Fitting a minibinder to an LprI-like domain

Exposed methionines, leucines and a tryptophan are awkward to cover when charged side chains and polar backbone lie right beside them. Any polar group that a binder buries loses its water and needs a new partner. That is the problem on this largely helical face of a lysozyme inhibitor LprI-like N-terminal domain-containing protein from Flavobacteriales.

Target sequence: MKNLITLILLFLSIYIFSQSKAQQENLIDLTESKCLNKKDISTAEMRNCTIKAKESWDQELNKYYNLLKSKLPKSAFESLKESQKQWMMYRDKEFAFISKFYFELKEGTMWNIVAENQKKDIVKNRALKLKMYYENLDY

Starting minibinder, 79 residues: DEEKKWFAVLLAIYEKDGKVRSAADIAVADTKEELEKKIEKAKEKFKKDNPDVKLLAFRPSIVGGATVAEFIKKMPEYL

Modelled complex:
């Protein structure tokens, strides 16, 4: 009786912790959405919400890069390191083009929001890809 | 968990120095009535801020039933 109740509570704790981890990883998107829901938000404030989300995705990216570094064999990590170096070069050049296209060639504040969201998605998509590699190590 | 709101993409088409140009802005409100008031204010503000241009068209595209995040992803589609 007590041992079965203890096992049930342990499984419930593992399930709740797993759900909490999944919700933690969605927290960046939820935090951005809450920021964007501010009453009478300006377009400059919308951009700032997205900039902060991009910074959080960069932190998430670095988290999984370091987790992969700690778990991968040396030669596999060296391959990831070279991939990451090329991705950073891509990111910097694409950010520069996004800025030139939307901030310089277009008029009206809508385009500033479009540009910032595109920059955030570049970082978010890389963070999620590294997360997927890390999770696949468990199988 | 995200609130559904009302949005408009505001396209101004105008003539300046013999050239046709456009500008795109947005408005967001909790209700359609509030949004419609903001659209009218935005049109009057454009005219006030740009007395030297000829406004050729001011075209709002109204969207309801979306979150701000959903609207942001689709904004250019509403032009």
């Amino acid at each position: 009786m007590k041992n079965l109740i203890t096992l049930i509570l342990l499984f419930l704790s593992i399930y709740i912790f797993s759900q909490s981890k999944a919700q933690q990883e969605n927290l960046i998107d939820l935090t951005e959405s809450k920021c964007l829901n501010k009453k009478d938000i300006s377009t400059a404030e919308m951009r700032n919400c997205t900039i902060k989300a991009k910074e959080s995705w960069d932190q998430e990216l670095n988290k999984y890069y370091n987790l992969l570094k700690s778990k991968l064999p040396k030669s596999a990590f060296e391959s990831l390191k070279e991939s990451q170096k090329q991705w950073m070069m891509y990111r910097d050049k694409e950010f520069a083009f996004i800025s030139k296209f939307y901030f310089e060639l277009k008029e009206g504040t809508m385009w500033n929001i479009v540009a910032e969201n595109q920059k955030k998605d570049i970082v978010k998509n890389r963070a999620l890809k590294l997360k997927m590699y890390y999770e696949n190590l468990d199988y | 968990d995200e609130e559904k709101k009302w949005f408009a993409v505001l396209l101004a088409i105008y003539e300046k120095d013999g050239k046709v140009r456009s500008a795109a802005d947005i408005a967001v409100a909790d209700t359609k009535e509030e949004l419609e008031k903001k659209i009218e204010k935005a049109k009057e503000k454009f005219k006030k801020d740009n007395p030297d241009v000829k406004l050729l068209a001011f075209r709002p595209s109204i969207v309801g039933g979306a979150t701000v995040a959903e609207f942001i992803k689709k904004m250019p589609e509403y032009l």

Every structure and binding outcome here is computed, not measured. Each trial modifies the best design so far and is compared with it. Edited residues always belong to the binder, and the residues they touch belong to the target.

Q: Glu2 touches Ser33, Lys5 hydrogen-bonds to Asn37, Arg21 pairs with Glu107, and Met75 covers Met110, Ile113 and Val114. Which way would E2V/K5R/R21K/M75A move binding?

A: Probably nowhere; the prediction stays flat, and the starting design remains. Arg5 adds a bond to the target's Lys38 backbone, Ala75 touches only Met110, and Lys21 lets go of Glu107. Gains and losses may cancel.

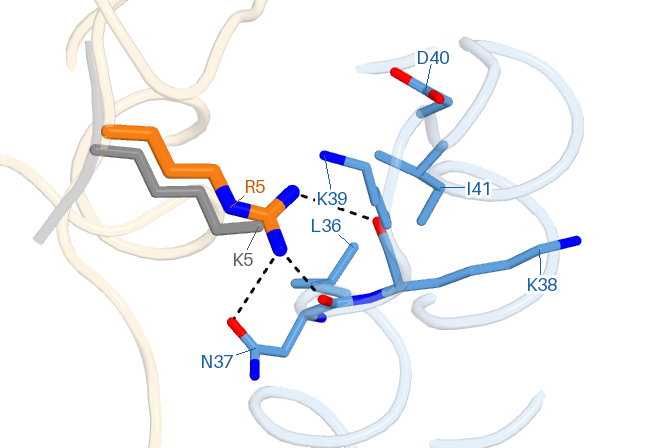
K5R near target Asn37 and Lys38, with the old side chain gray, the new one orange and target residues blue. The close-ups each come from a single predicted structure, whose polar contacts are dashed; only those that persist from model to model count as bonds in the text.

Q: Val68 rests on Leu36, and Pro76 on Trp111 and Val114. Would V68K/P76K make the complex more or less stable?

A: Far less stable, with no reliable binding arrangement predicted. Both edits put charge against hydrophobic surface, a likely cause.

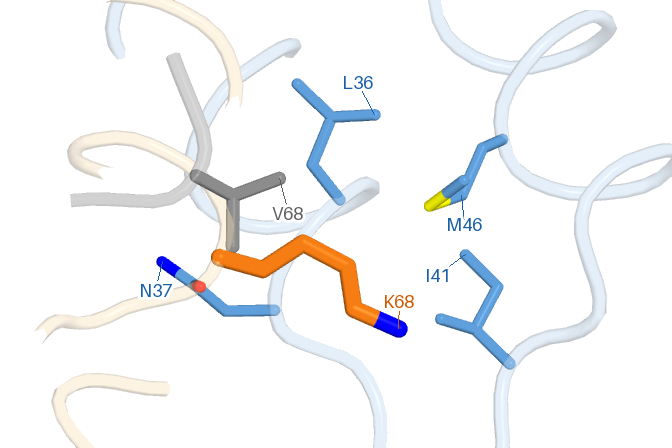
V68K near target Leu36 and Met46.

Q: Ala29 has no steady contact, Ile72 meets Leu36, Ile113 and Asn117, and Met75 covers its hydrophobic patch. Would binding suffer with A29G/I72E/M75V?

A: Yes, predicted binding suffers badly, and the binder's placement becomes uncertain. Burying glutamate between Leu36 and Ile113 is probably costly, though glycine could also loosen the binder's second strand.

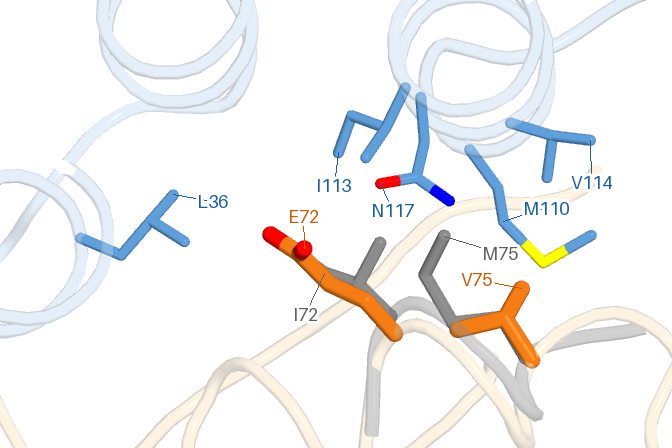
I72E and M75V, overlaid on the earlier design's pose, near target Leu36, Met110 and Ile113.

Q: Binder Arg21 and Lys38 form salt bridges with Glu107 and Asp40. Where would R21Q/K38H take binding?

A: Predicted binding stays about level, so the edits are dropped. Both bridges vanish, along with binder Tyr14's bond to Glu107. Salt bridges competing with water often contribute little, which may apply here.

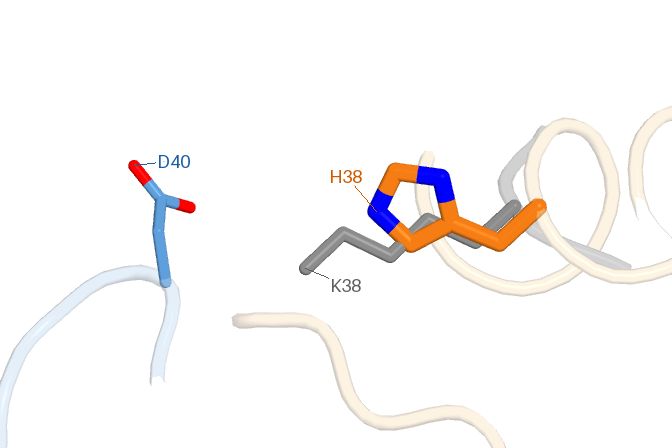
K38H near target Asp40.

Q: Lys5 bonds to the Asn37 backbone, and Ile72 sits against Leu36, Ile113 and Asn117. How stable would the complex be with K5S/I72Q?

A: About equally stable in the prediction, so neither edit is kept. Ser5 loses contact, while Gln72 touches Leu36, Met46 and Ile113 and hydrogen-bonds to Thr50. A neutral polar group seems acceptable here when it finds a partner.

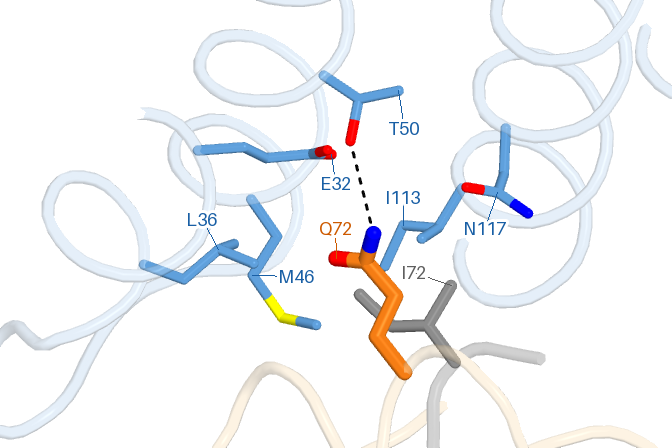
I72Q near target Leu36, Thr50 and Ile113.

Q: Lys5 holds Asn37, Asp25 hydrogen-bonds to Thr109's backbone and side chain, and Ile72 lies between Leu36 and Ile113. Would K5Y/D25A/I72L hurt binding?

A: Yes, severely, and no dependable complex is predicted. Alanine cannot replace aspartate's side-chain hydrogen bonds, but the other edits may share the blame.

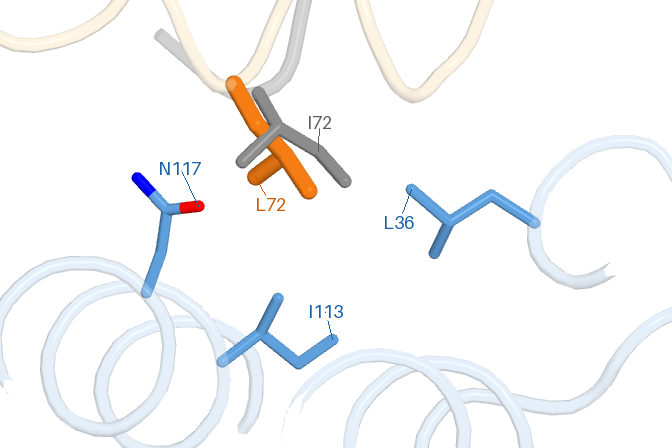
I72L near target Leu36, Ile113 and Asn117.

Q: Arg21 pairs with Glu107, while Ile26 nestles among Thr43, Met46, Met110 and Ile113. In which direction would R21M/I26R push binding?

A: Sharply downward, by prediction, leaving no settled pose. Arg21 has already proved replaceable, so suspicion falls on arginine's bulk and charge in the mostly hydrophobic pocket at 26.

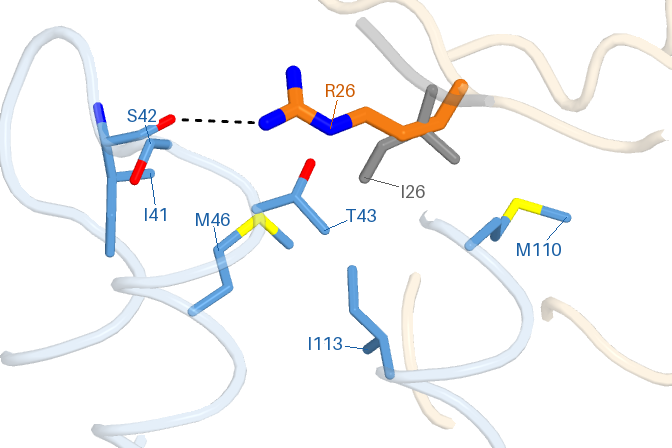
I26R near target Met46, Met110 and Ile113.

Q: Glu2 touches Ser33, Glu3 grazes Asn37, Asp25 bonds to Thr109, and Ile26 fills its pocket. What would E2Q/E3S/D25S/I26L do to the complex's stability?

A: The modelled complex is less stable. Gln2 and Ser3 engage Asn37, but Ser25 loses the Thr109 bonds and Leu26 keeps only Thr43 and Met46. A looser grip by this strand probably outweighs the gains.

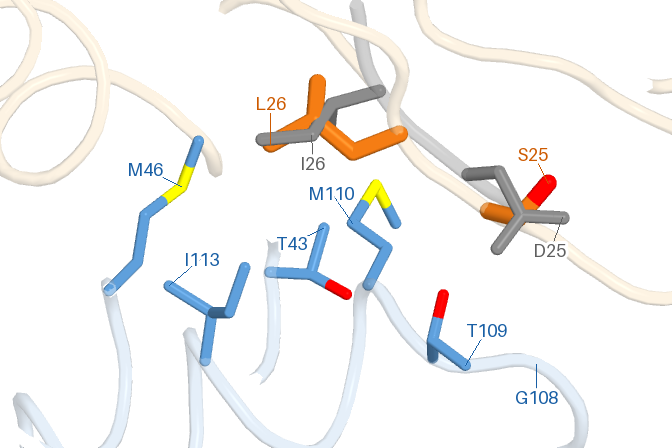
I26L and D25S near target Thr43, Met46 and Thr109.

Q: Ile26 and Leu79 both touch Met110, and Leu79 also meets Trp111. Would binding suffer with I26V/L79E?

A: Yes, it is predicted to weaken. Val26 gains a backbone bond to Thr109 but loses Met46, and Glu79 loses Met110. Thinner cover over both methionines is a plausible reason.

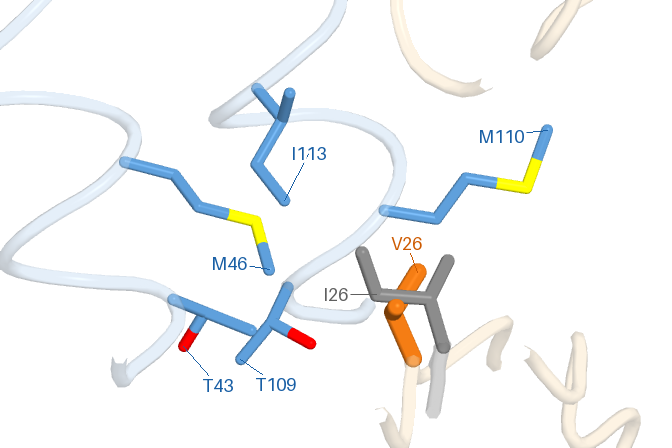
I26V near target Met46, Thr109 and Met110.

Q: Asp17 has no steady contact, Val68 lies on Leu36, and Leu79 on Met110 and Trp111. Which way would binding go with D17G/V68K/L79F?

A: Steeply down, with no convincing complex predicted. V68K has now appeared in two such results, suggesting that lysine suits Leu36 poorly, although it is never tested alone.

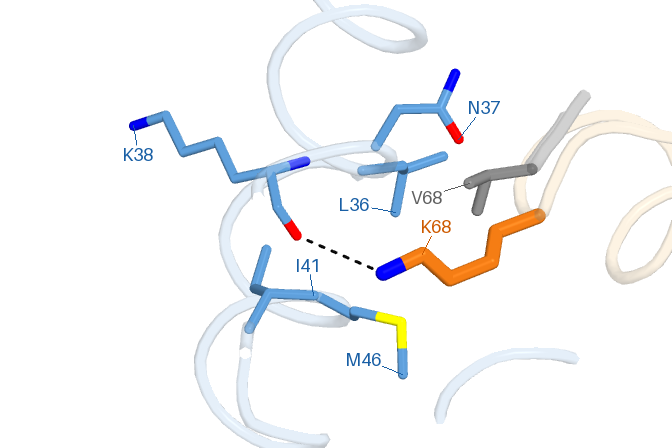
V68K near target Leu36, Asn37 and Ile41.

Q: Glu2 touches Ser33, and Glu3 just brushes Asn37. Would E2V/E3K leave the complex more or less stable?

A: More stable, the prediction says, and this becomes the best design so far. Val2 reaches Ser33 and Lys34, while Lys3's backbone bonds to Asn37. That bond also appears in variants that do not improve, so shedding two negative charges may matter too.

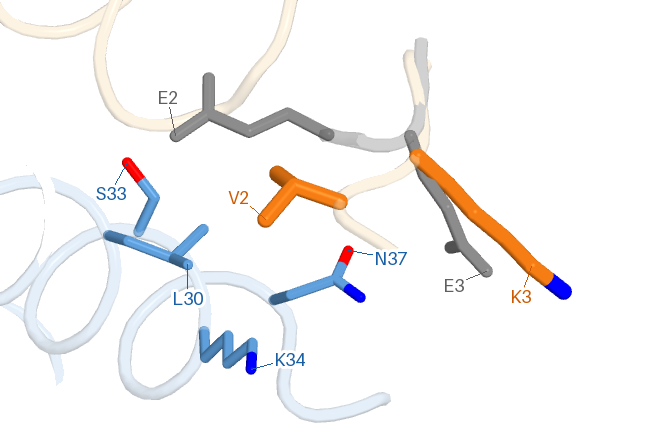
E2V and E3K near target Ser33, Lys34 and Asn37.

Q: Ala24 makes backbone hydrogen bonds with Glu107, Thr109 and Met110, Ile26 occupies its pocket, and Val68 touches Leu36. Would A24Q/I26E/V68W harm binding?

A: Yes, greatly; the prediction finds no trustworthy pose. Charge at 26 is again suspect, and both other edits could crowd the interface.

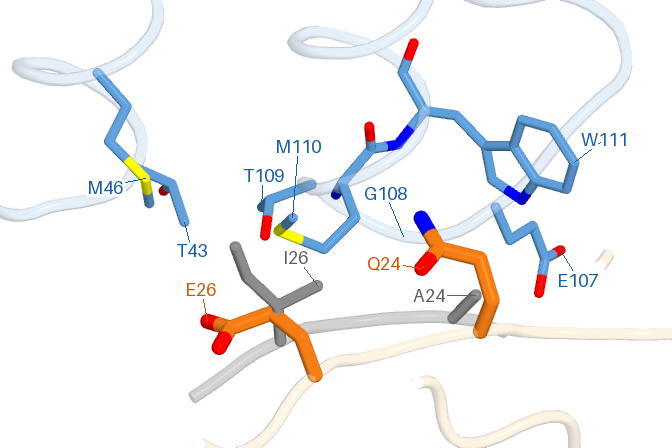
A24Q and I26E near target Met46, Glu107 and Met110.

Q: Ala23 touches Glu107, Val28 touches Met46, Glu34 pairs with Lys39, and Leu79 covers Met110 and Trp111. Where would A23G/V28I/E34D/L79V move binding?

A: Hardly anywhere in the prediction, so the edits are set aside. Gly23 barely reaches Glu107 and Asp34 loses the salt bridge, but Ile28 and Val79 preserve the hydrophobic contacts, which probably count for more.

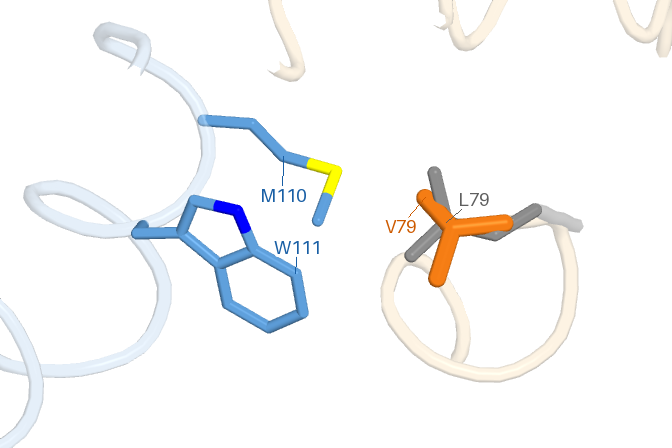
L79V near target Met110 and Trp111.

Q: Asp25 bonds to Thr109, Ile26 touches its four pocket residues, and Val68 meets Leu36. Would the complex be more or less stable with D25H/I26M/V68Y?

A: Less stable, as modelled. His25 still bonds to Thr109 and Tyr68 bonds to Leu36's backbone, but Met26 loses Thr43 and Met110. Binder Val28 and Ile72 also lose contacts, hinting that the larger side chains disturb the fit.

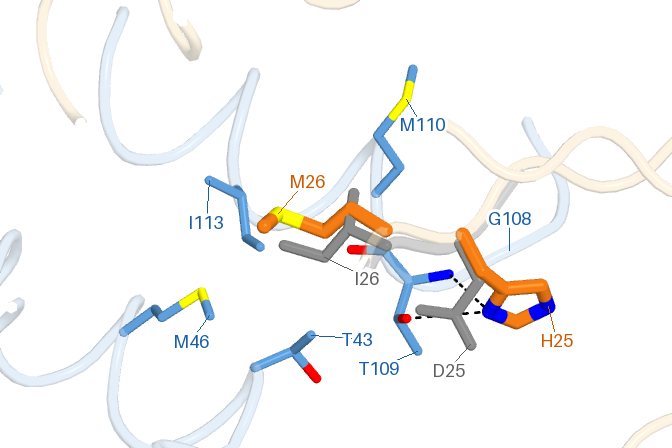
I26M and D25H near target Met46, Thr109 and Ile113.

Q: Lys3 bonds to Asn37, Ala24 and Leu79 flank Met110 and Trp111, and Ile72 touches Leu36, Ile113 and Asn117. Would binding suffer with K3N/A24S/I72L/L79F?

A: Yes, the predicted loss is large. Ser24 and Phe79 keep their partners, but Leu72 loses Asn117, and binder positions 2, 3 and 5 slip from Ser33 or Asn37. That loosened N-terminus may explain part of the drop.

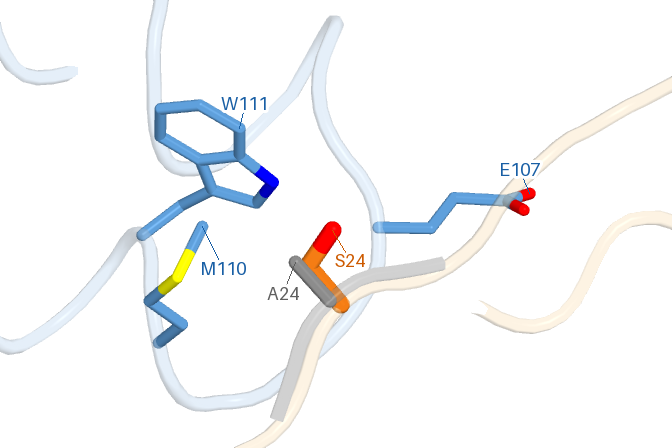
A24S near target Glu107, Met110 and Trp111.

Q: Val9, Ala24 and Leu79 all touch Met110, the latter two also Trp111. How would binding shift with V9I/A24R/L79F?

A: Downward, according to the prediction. All three positions keep their partners, yet binder Ile26 loses Thr43, Met46 and Ile113. Added bulk around Met110 may lever it from its pocket.

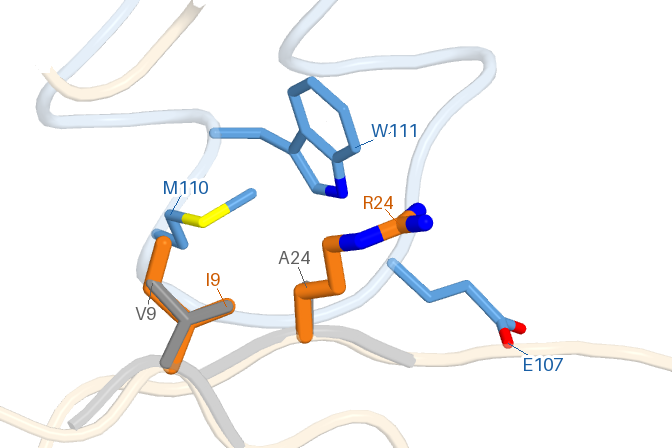
A24R and V9I near target Glu107, Met110 and Trp111.

Q: Ser22 skims Glu107, Ile26 fills its pocket, and Met75 spans Met110, Ile113 and Val114. What would S22T/I26L/M75A do to stability?

A: The complex is predicted to be more stable, and all three edits carry forward. Thr22 still skims Glu107, Leu26 keeps Met110 and Ile113, and Ala75 only Met110. Meanwhile binder Val68 gains a backbone bond to Asn37, and Ala69 meets Ser33, so the binder's second helix may sit better. I26L and M75A each appeared earlier without a gain, suggesting that context matters.

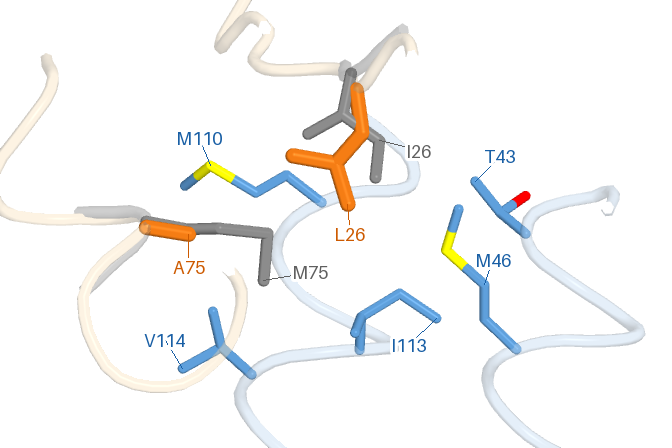
I26L and M75A near target Met110, Ile113 and Val114.

Q: Lys3 bonds to Asn37, Tyr14 to Glu107, Val68 engages Leu36 and Asn37, and Ala75 touches Met110. Would K3F/Y14Q/V68A/A75I hurt binding?

A: Yes, predicted binding falls a long way, even though Ile75 regains Ile113 and Val114. Phe3 and Ala68 lose their backbone bonds to Asn37, and Gln14 its bond to Glu107. Tyr14's bond was lost harmlessly before, so the weakened hold on Asn37 seems the likelier cause.

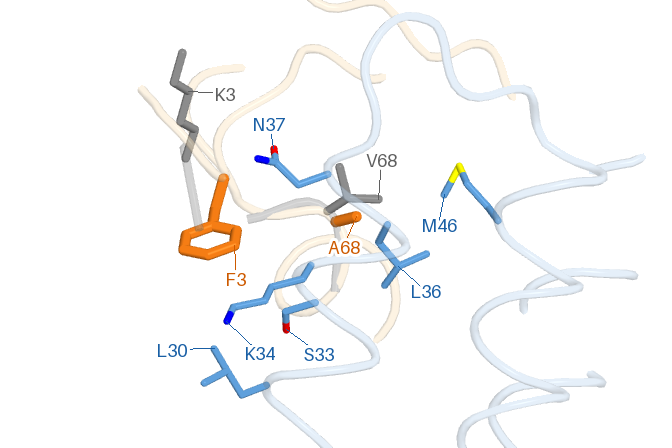
V68A and K3F near target Leu36 and Asn37.

Q: Ala23 touches Glu107, while Phe7, Lys47 and Gly64 have no steady target contact. Which way would F7N/A23S/K47I/G64P move binding?

A: Upward, the prediction says, and the edits are kept. Ser23 still touches Glu107 and the others remain off the interface. The contacts do not explain the gain; an effect on the binder's own fold is possible.

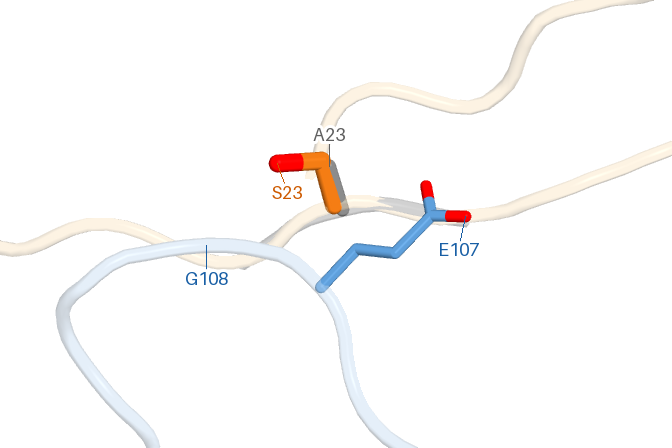
A23S near target Glu107 and Gly108.

The best design overall carries E2V/E3K/F7N/S22T/A23S/I26L/K47I/G64P/M75A. It is predicted to bind far better than the start, with a confidently modelled interface.

Final sequence: DVKKKWNAVLLAIYEKDGKVRTSADLAVADTKEELEKKIEKAKEKFIKDNPDVKLLAFRPSIVPGATVAEFIKKAPEYL

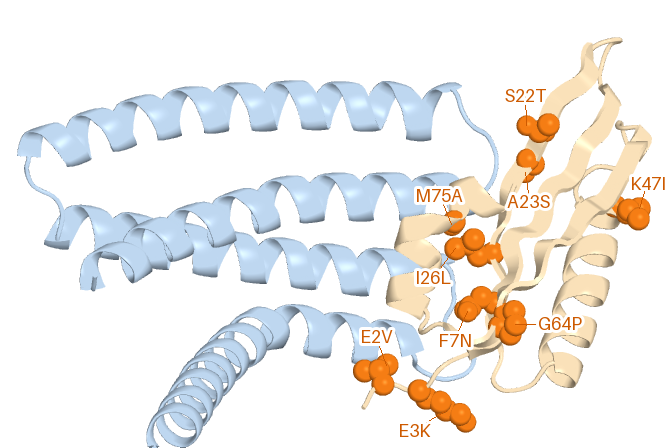
The final complex, with the target pale blue, the binder pale orange and side chains that differ from the start as orange spheres.

The predictions favor a binder strand that hydrogen-bonds to the target's backbone from Glu107 to Met110, with small alanine at 24, aspartate at 25 to engage Thr109, and leucine or isoleucine at 26. Around it they favor compact nonpolar side chains: Val9, Ala75, Pro76 and Leu79 over the target's Met110, Trp111 and Val114, Val28 on Met46, and Val68 and Ile72 on Leu36. Position 72 can also take a hydrogen-bonded glutamine. At the other edge, they favor Val2 against the target's Ser33, and backbone bonds from binder Lys3 and Val68 to Asn37.

Because edits came in groups, the warnings are inferences. The predictions argue against charge at binder positions 26, 68, 72, 76 and 79, extra bulk at 24 or 68, and giving up the Thr109 hydrogen bonds. The salt bridges from binder positions 21, 34 and 38 appear dispensable.